Engineer: A tyrosine on one of the target's strands is ringed by binder side chains. The target is a bacterial six-bladed beta-propeller, with this sequence: MREGNAIYQVDIEGNQLQRIAGTGEQGYTGDGGLAINCTFNGPKGIAYSRQDHCLYIVDTENHIIRRMSLATGIIDTVLGNGERGDGPDGDPLNCMTDRPHGVCVHEGIVYVTDSESHRVRAISGLM

The starting minibinder is: SKMKKAVKKLAEAFKKSDDPLLKSLVPGYVTVDPDDPDVGWVVPNVPKLKEPVTKEQIEKVKQKIIDFIKKELSQ

Predicted starting complex, target first:
């Protein structure tokens, strides 16, 4: 039974703690579809963005950042390609990372702690 | 925020638990909706479990988590 490899929503007024992303299985599947049906590999960091009503999720052992729309439930990759590496800068989907851990959103820019590359990366233009 | 603090306190309490299921649901990272103090999102920090767990056991743990956070937010 797998309660990891998933994201949970806490809603105290609604008395709910609900899995909203990830099946619990380890993997890198489900982009373009409903987040509840996707797989993650050891996700760590997470940040809510009010500007686009999305969750940005650090899918650490897949070496990527995922974005889930809370309005539609759709999940996609916004940084990385699943391969472990360090760059290159430019197109975020060609930029490899190395076990990123943290993410935050500030003024429409997504900042990522690319831990094993020893860098902070910034992604603009997503929202 | 009060939600982030409540979740941190929950994590500390669950790390001390003898129950492997409670330890498996310890939140590692949390984010919140600044416009809705009752809503947040958590990523569990999960060690590997070897034993199957029933749906009833899971729902009881989920309710314990909610009750803990609710109590902390009421302070």
């Amino acid at each position: 039974m797998r309660e990891g490899n998933a994201i949970y929503q806490v809603d105290i007024e609604g008395n709910q703690l609900q899995r909203i992303a990830g099946t619990g299985e380890q993997g890198y599947t489900g982009d373009g579809g409903l987040a509840i049906n996707c797989t993650f590999n050891g996700p760590k960091g997470i940040a809510y963005s009010r500007q686009d009503h999305c969750l940005y999720i650090v899918d650490t052992e897949n070496h990527i950042i995922r974005r889930m729309s809370l309005a539609t439930g759709i999940i996609d990759t916004v940084l990385g390609n699943g391969e472990r590496g360090d760059g290159p800068d430019g197109d975020p989907l060609n930029c490899m990372t190395d076990r990123p851990h943290g993410v935050c959103v500030h003024e429409g820019i997504v900042y990522v702690t690319d831990s094993e590359s020893h860098r902070v990366r910034a992604i603009s233009g997503l929202m | 925020s009060k939600m982030k603090k409540a979740v941190k306190k929950l994590a500390e309490a669950f790390k001390k638990s003898d129950d492997p299921l409670l330890k498996s649901l310890v939140p590692g990272y949390v984010t919140v909706d600044p416009d809705d103090p009752d809503v947040g999102w958590v990523v569990p920090n999960v060690p590997k479990l070897k034993e199957p767990v029933t749906k009833e056991q899971i729902e009881k743990v989920k309710q314990k988590i909610i009750d803990f956070i609710k109590k902390e937010l009421s302070q």

Analyst: That is target Tyr48, met by binder Thr31, Asp33, Pro34 and Trp41. The binder's second strand pairs with the target's Tyr8 to Ile12 stretch, and its third helix covers target Ile12 and Leu17. Every structure and binding effect here is computed, not measured. Each mutant is compared with the parent, the best design so far.

Engineer: On the second strand, binder Val42 pairs with target Tyr8, and Val43 touches target Ile7, Pro43, Lys44 and Ile46. Would Val42Phe with Val43Arg bind less well?

Analyst: No, it is predicted to bind better, and becomes the parent. Phe42 keeps the pairing and also reaches target Leu17, while Arg43 hydrogen-bonds to the backbone of target Pro43. Either edit could be responsible.

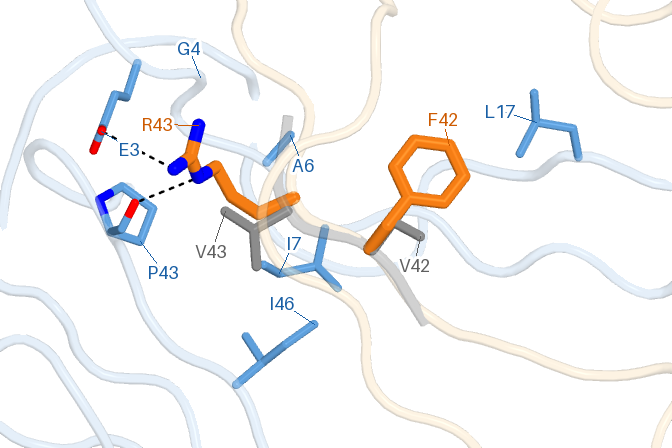
Val42Phe and Val43Arg near target Ile7, Leu17 and Pro43, with old side chains gray, new ones orange and target residues blue. Throughout, dashed lines are the polar contacts of just the one model drawn; the text follows the consensus of the predictions, so the two can differ.

Engineer: Binder Val26 sits in a loop with no lasting target contact. Would I regret ordering Val26Ala?

Analyst: No, predicted binding improves, so it carries forward. Ala26 makes no lasting contact either. Binder Ile69 picks up target Val10 amid other small shifts, but the contacts don't clearly explain the gain.

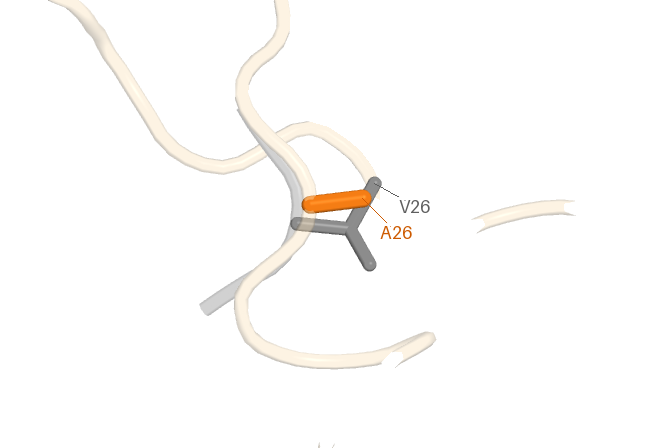
Val26Ala, with no target residue near enough to draw.

Engineer: Binder Gly40, on the second strand, pairs backbone to backbone with target Val10. Would Gly40Gln give me a better binder?

Analyst: No, a far worse one in the prediction, with no reliable placement on the target. A long polar side chain probably fits poorly against that valine.

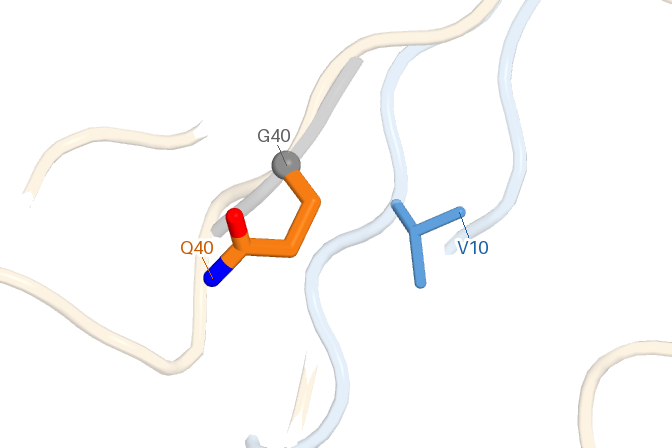
Gly40Gln beside target Val10.

Engineer: Binder Tyr29, on the first strand, rests on target Lys44 and Gly45. Is Tyr29Val likely to gain or lose affinity?

Analyst: It is predicted to lose affinity. Val29 touches target Ile46 instead. Losing the ring's cover over the lysine may matter in this parent.

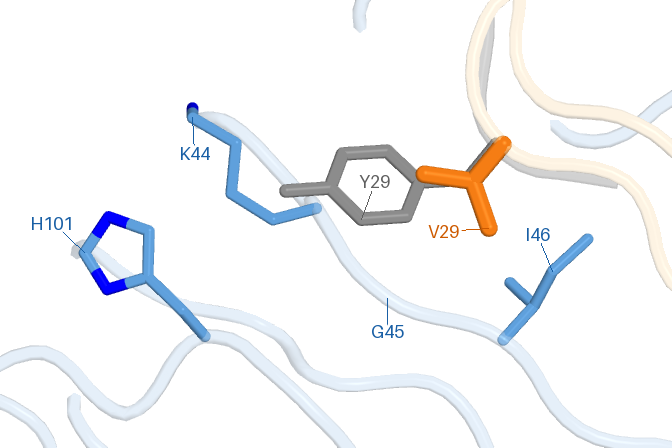
Tyr29Val near target Lys44, Gly45 and Ile46.

Engineer: Binder Pro44 ends the second strand, against target Glu3 and Tyr8. Would Pro44Met bind less well?

Analyst: No, it is modelled to bind far better, and is the new parent. Met44 still lies on Tyr8 and adds a backbone hydrogen bond with target Ala6. Proline has no backbone NH to donate, so replacing it plausibly lets the strand pairing extend.

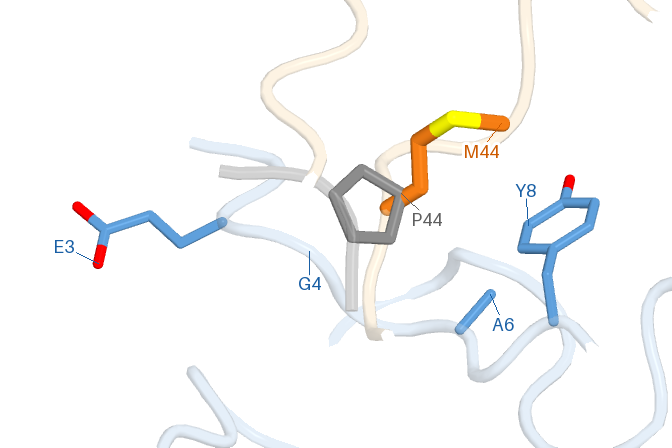
Pro44Met near target Glu3, Ala6 and Tyr8.

Engineer: Binder Arg43 now hydrogen-bonds to the backbones of target Glu3 and Pro43 and touches Gly4, close to the like-charged target Lys44. Is Arg43Ile an order I'd regret?

Analyst: Not really; predicted binding is unchanged, so the parent stays. Ile43 sits against target Gly4 and Pro43. Losing the hydrogen bonds may be offset by removing the repulsion.

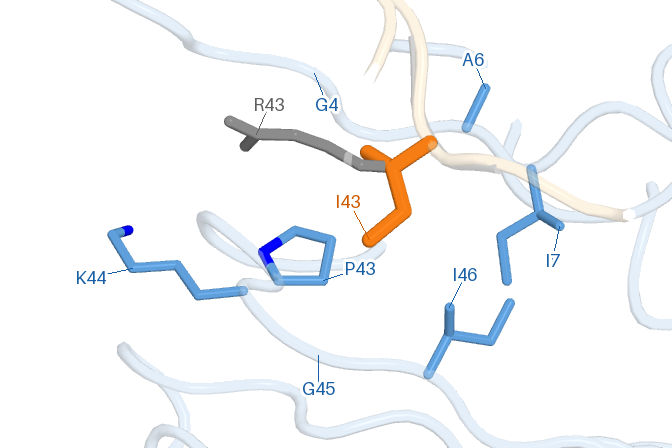
Arg43Ile near target Gly4, Pro43 and Lys44.

Engineer: Binder loop residue Asp38 makes a backbone hydrogen bond with target Ile12, and touches both it and the similarly charged Glu13. Would Asp38Ala be a better binder?

Analyst: No, an equivalent one by prediction, and it isn't kept. Ala38 retains the backbone bond and the Glu13 contact. The neighbouring negative charges apparently cost little.

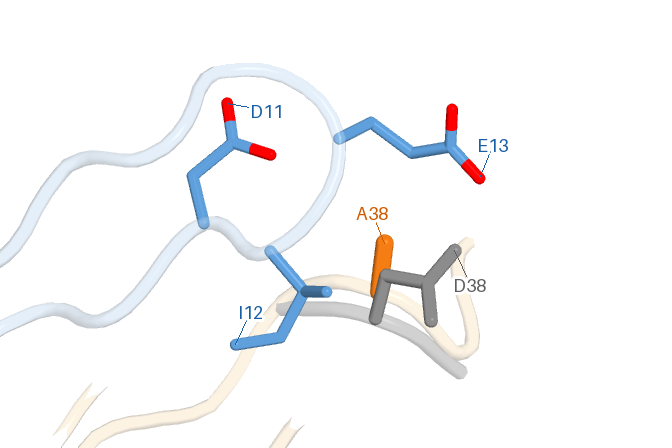
Asp38Ala beside target Ile12 and Glu13.

Engineer: Binder Met3, in the first helix, leans on target Val10. Does Met3Ala gain or lose affinity?

Analyst: It is expected to lose a great deal. Ala3 no longer reaches the target. The methionine probably seals the hydrophobic patch around Val10, and may also support the binder's own core.

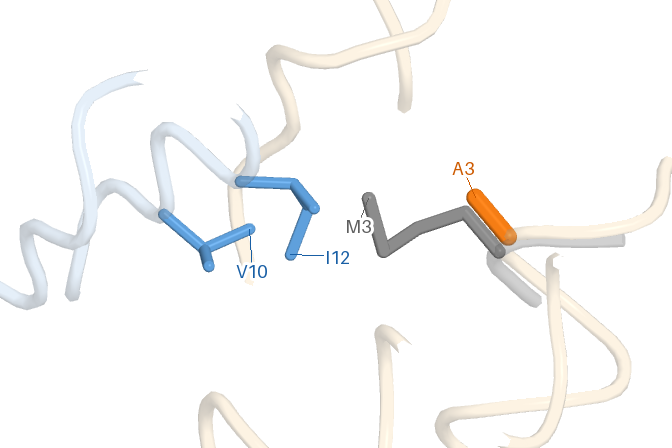
Met3Ala near target Val10 and Ile12.

Engineer: In the present parent, binder Tyr29 touches only target Lys44. Would Tyr29Val bind less well in this setting?

Analyst: No, about as well in the model, so the parent stands. Val29 meets target Gly45 and Ile46. The same edit hurt earlier; perhaps the longer strand pairing now makes the ring less important.

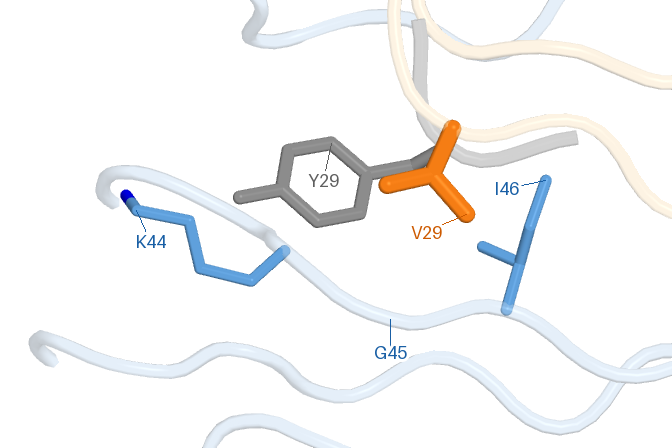
Tyr29Val beside target Lys44, Gly45 and Ile46.

Engineer: Back at binder Gly40, paired with target Val10, would I regret Gly40Leu?

Analyst: Probably; predicted binding gets worse. Leu40 keeps the pairing and touches target Val10 and Ile12, but binder Met3 loses its hold on Val10. The space seems already taken, so even a hydrophobic side chain crowds it.

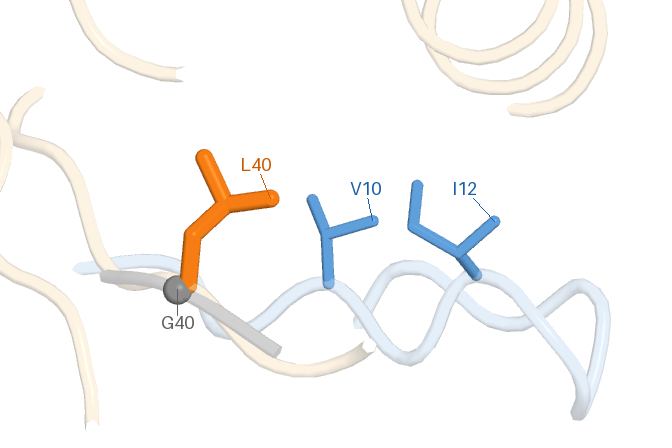
Gly40Leu near target Val10 and Ile12.

Engineer: Would Tyr29Met, replacing the binder ring on target Lys44, give me a better binder?

Analyst: No, the prediction is an equivalent one, and the tyrosine stays. Met29 settles against target Gly45, again suggesting that this parent can do without an aromatic ring there.

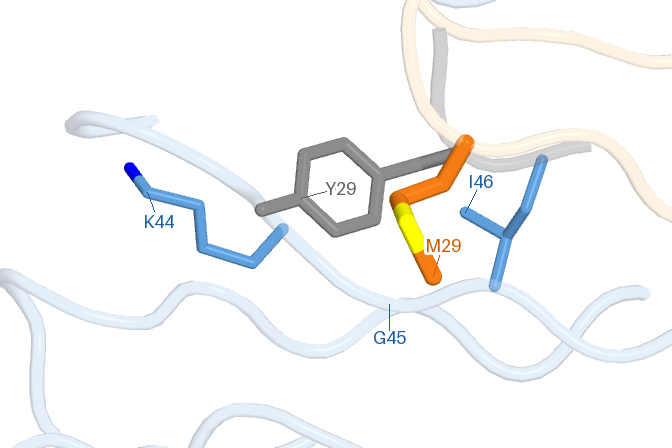
Tyr29Met near target Lys44, Gly45 and Ile46.

Engineer: How do you assess Asp38Trp, where the binder's aspartate lies against target Ile12 and Glu13?

Analyst: Predicted affinity holds, with no change of parent. Trp38 touches both and keeps the backbone bond with Ile12. Since alanine and tryptophan each serve, the backbone probably does the work here.

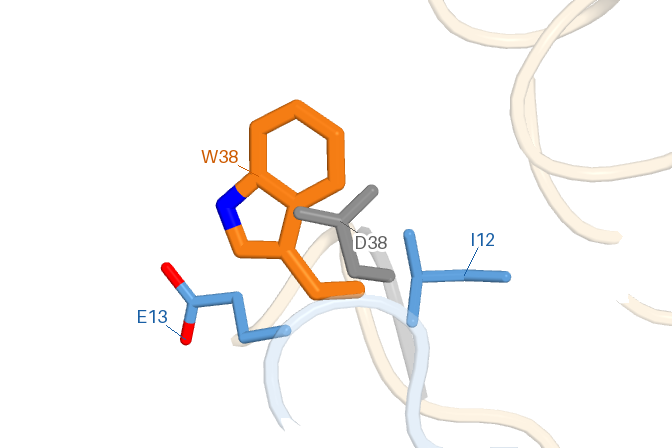
Asp38Trp beside target Ile12 and Glu13.

Engineer: Binder Gly40 pairs with target Val10, and Gln63, in the third helix, hydrogen-bonds to target Asn15. Would Gly40Glu with Gln63Leu bind less well?

Analyst: Yes, far less well in the prediction, which finds no dependable binding mode. The other Gly40 mutants make the glutamate a suspect, but leucine also cannot make the side-chain bond to Asn15, and the effects can't be separated.

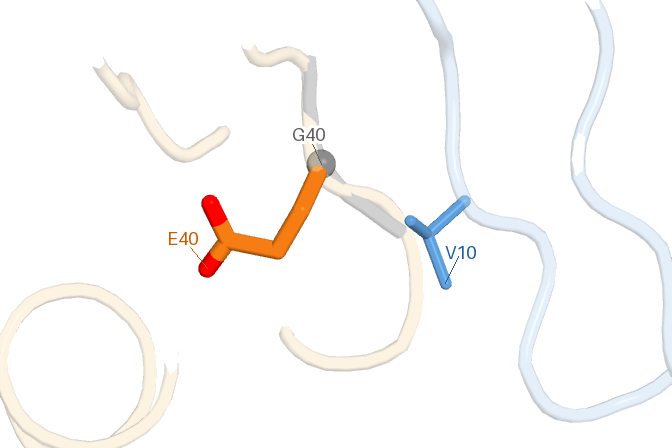
Gly40Glu beside target Val10.

Engineer: Binder Phe42 pairs with target Tyr8 and nestles among Tyr8, Val10 and Leu17. Would I regret Phe42Gln?

Analyst: Probably; predicted binding falls sharply, and the docking becomes uncertain. A polar amide is likely a poor substitute for a ring in that hydrophobic patch.

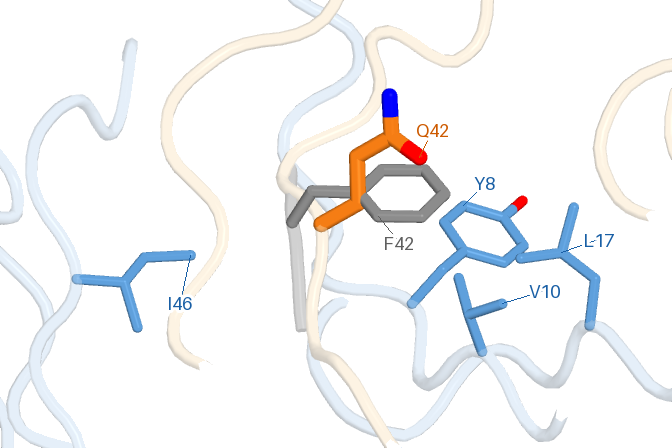
Phe42Gln among target Tyr8, Val10, Leu17 and Ile46.

Engineer: In the binder's third helix, Ile65 touches target Leu17 and Lys70 touches target Ile12. Would Ile65Arg with Lys70Glu give me a better binder?

Analyst: No, a far worse one is predicted, with no trustworthy arrangement of the pair. Arg65 would bring charge to a hydrophobic surface, and Glu70 would put an acid near target Glu13. Either could be at fault.

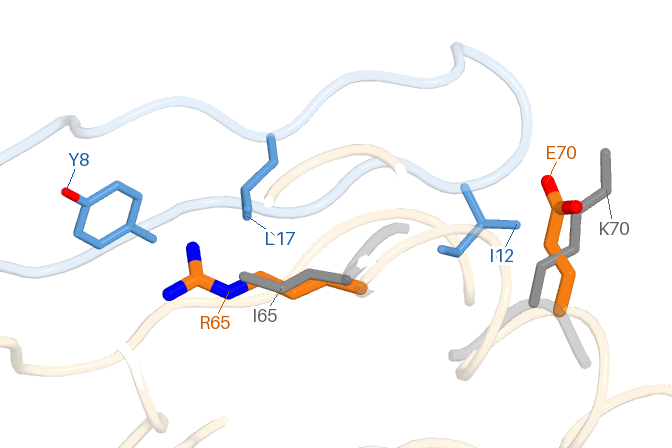
Ile65Arg and Lys70Glu with target Tyr8, Ile12 and Leu17.

Engineer: Binder Arg43 bonds to the backbones of target Glu3 and Pro43, and Met44 pairs with target Ala6. Would Arg43Val with Met44Pro, restoring the starting residues, gain or lose affinity?

Analyst: The computed loss is large. Val43 touches target Pro43 and Ile46, and Pro44 keeps target Tyr8, but the Ala6 bond is gone, as is binder Asn45's bond to target Gly4. The earlier single edits point toward the proline, although this pair doesn't isolate it.

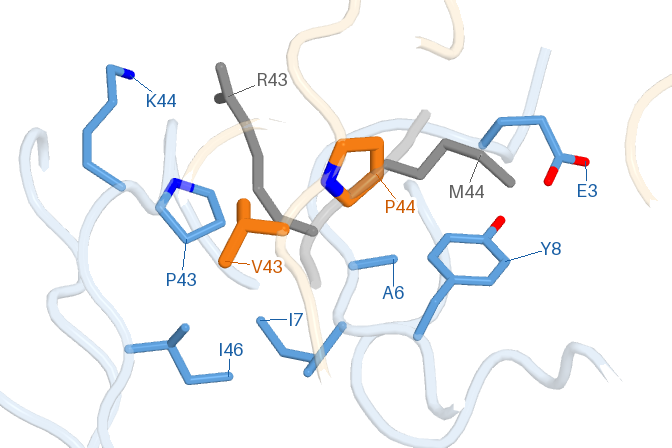
Arg43Val and Met44Pro near target Ala6, Tyr8, Pro43 and Ile46.

Engineer: With binder Tyr29 still on target Lys44, would Tyr29Leu bind less well?

Analyst: Yes, far less well as modelled. The binder shifts, Leu29 has no lasting target contact, and binder Met3 leaves target Val10 while binder Thr31 leaves target Ile46 and Ala47. The contacts don't explain why leucine does this when valine and methionine are tolerated in this parent.

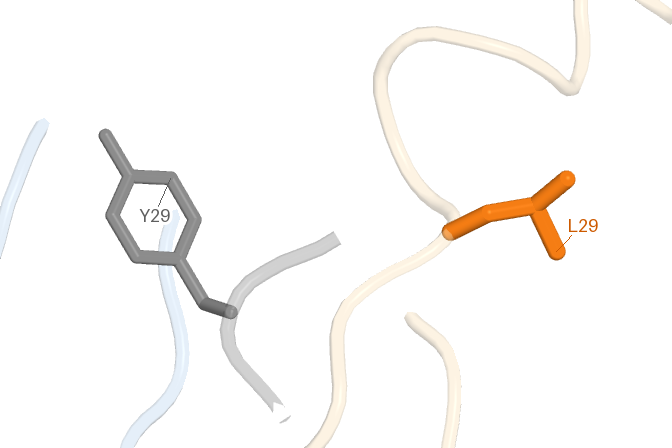
Tyr29Leu, with no target residue near enough to draw.

Engineer: Binder Asp33, in a loop, lies against target Tyr48. Is Asp33Asn something I'd regret?

Analyst: Not really; predicted binding is unchanged, and the parent remains. Asn33 keeps the Tyr48 contact, which suggests that the charge isn't needed for it.

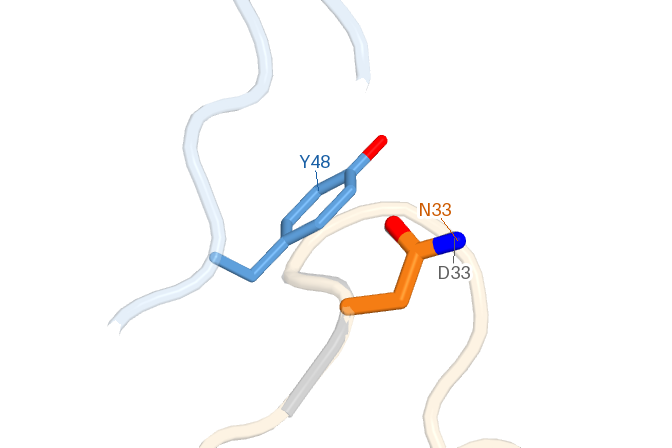
Asp33Asn beside target Tyr48.

Engineer: Binder Met44 pairs with target Ala6 and lies on Tyr8. Would Met44Glu give me a better binder?

Analyst: No, a far worse one is predicted, without a convincing bound position. Glutamate has a backbone NH too, so that alone seems insufficient. A negative charge probably sits badly against Tyr8 and near target Glu3.

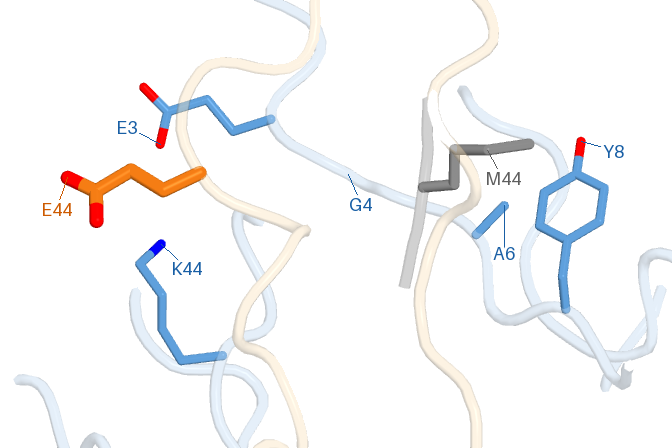
Met44Glu near target Glu3, Ala6 and Tyr8.

Engineer: Which design comes out best overall?

Analyst: The one carrying Val26Ala, Val42Phe, Val43Arg and Pro44Met. It is predicted to bind far better than the start, with a confidently modelled interface: SKMKKAVKKLAEAFKKSDDPLLKSLAPGYVTVDPDDPDVGWFRMNVPKLKEPVTKEQIEKVKQKIIDFIKKELSQ

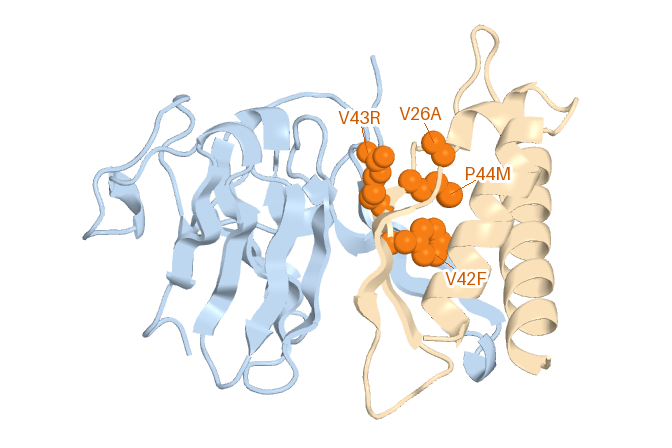
The final complex, with the target pale blue, the binder pale orange and the side chains that differ from the start as orange spheres.

Engineer: So what does this target want from a binder?

Analyst: The predictions favor a strand paired along target Ala6 to Ile12, through the backbones of binder positions 44, 42, 40 and 38. They favor methionine at 44, phenylalanine at 42, glycine at 40 and Met3 reaching target Val10, giving close hydrophobic cover over target Tyr8, Val10 and Leu17. Alanine is preferred to valine at binder 26, for unclear reasons. Binder Thr31 and Trp41 sit against target Tyr48 in the best design, but are untested.

Binder positions 33, 38 and 43 tolerate the single edits tried, while 29 depends on the parent and the replacement. The predictions argue against proline or glutamate at 44, glutamine at 42, added bulk at 40, alanine at 3, leucine at 29, and Ile65Arg combined with Lys70Glu on the helix that covers target Leu17 and Ile12.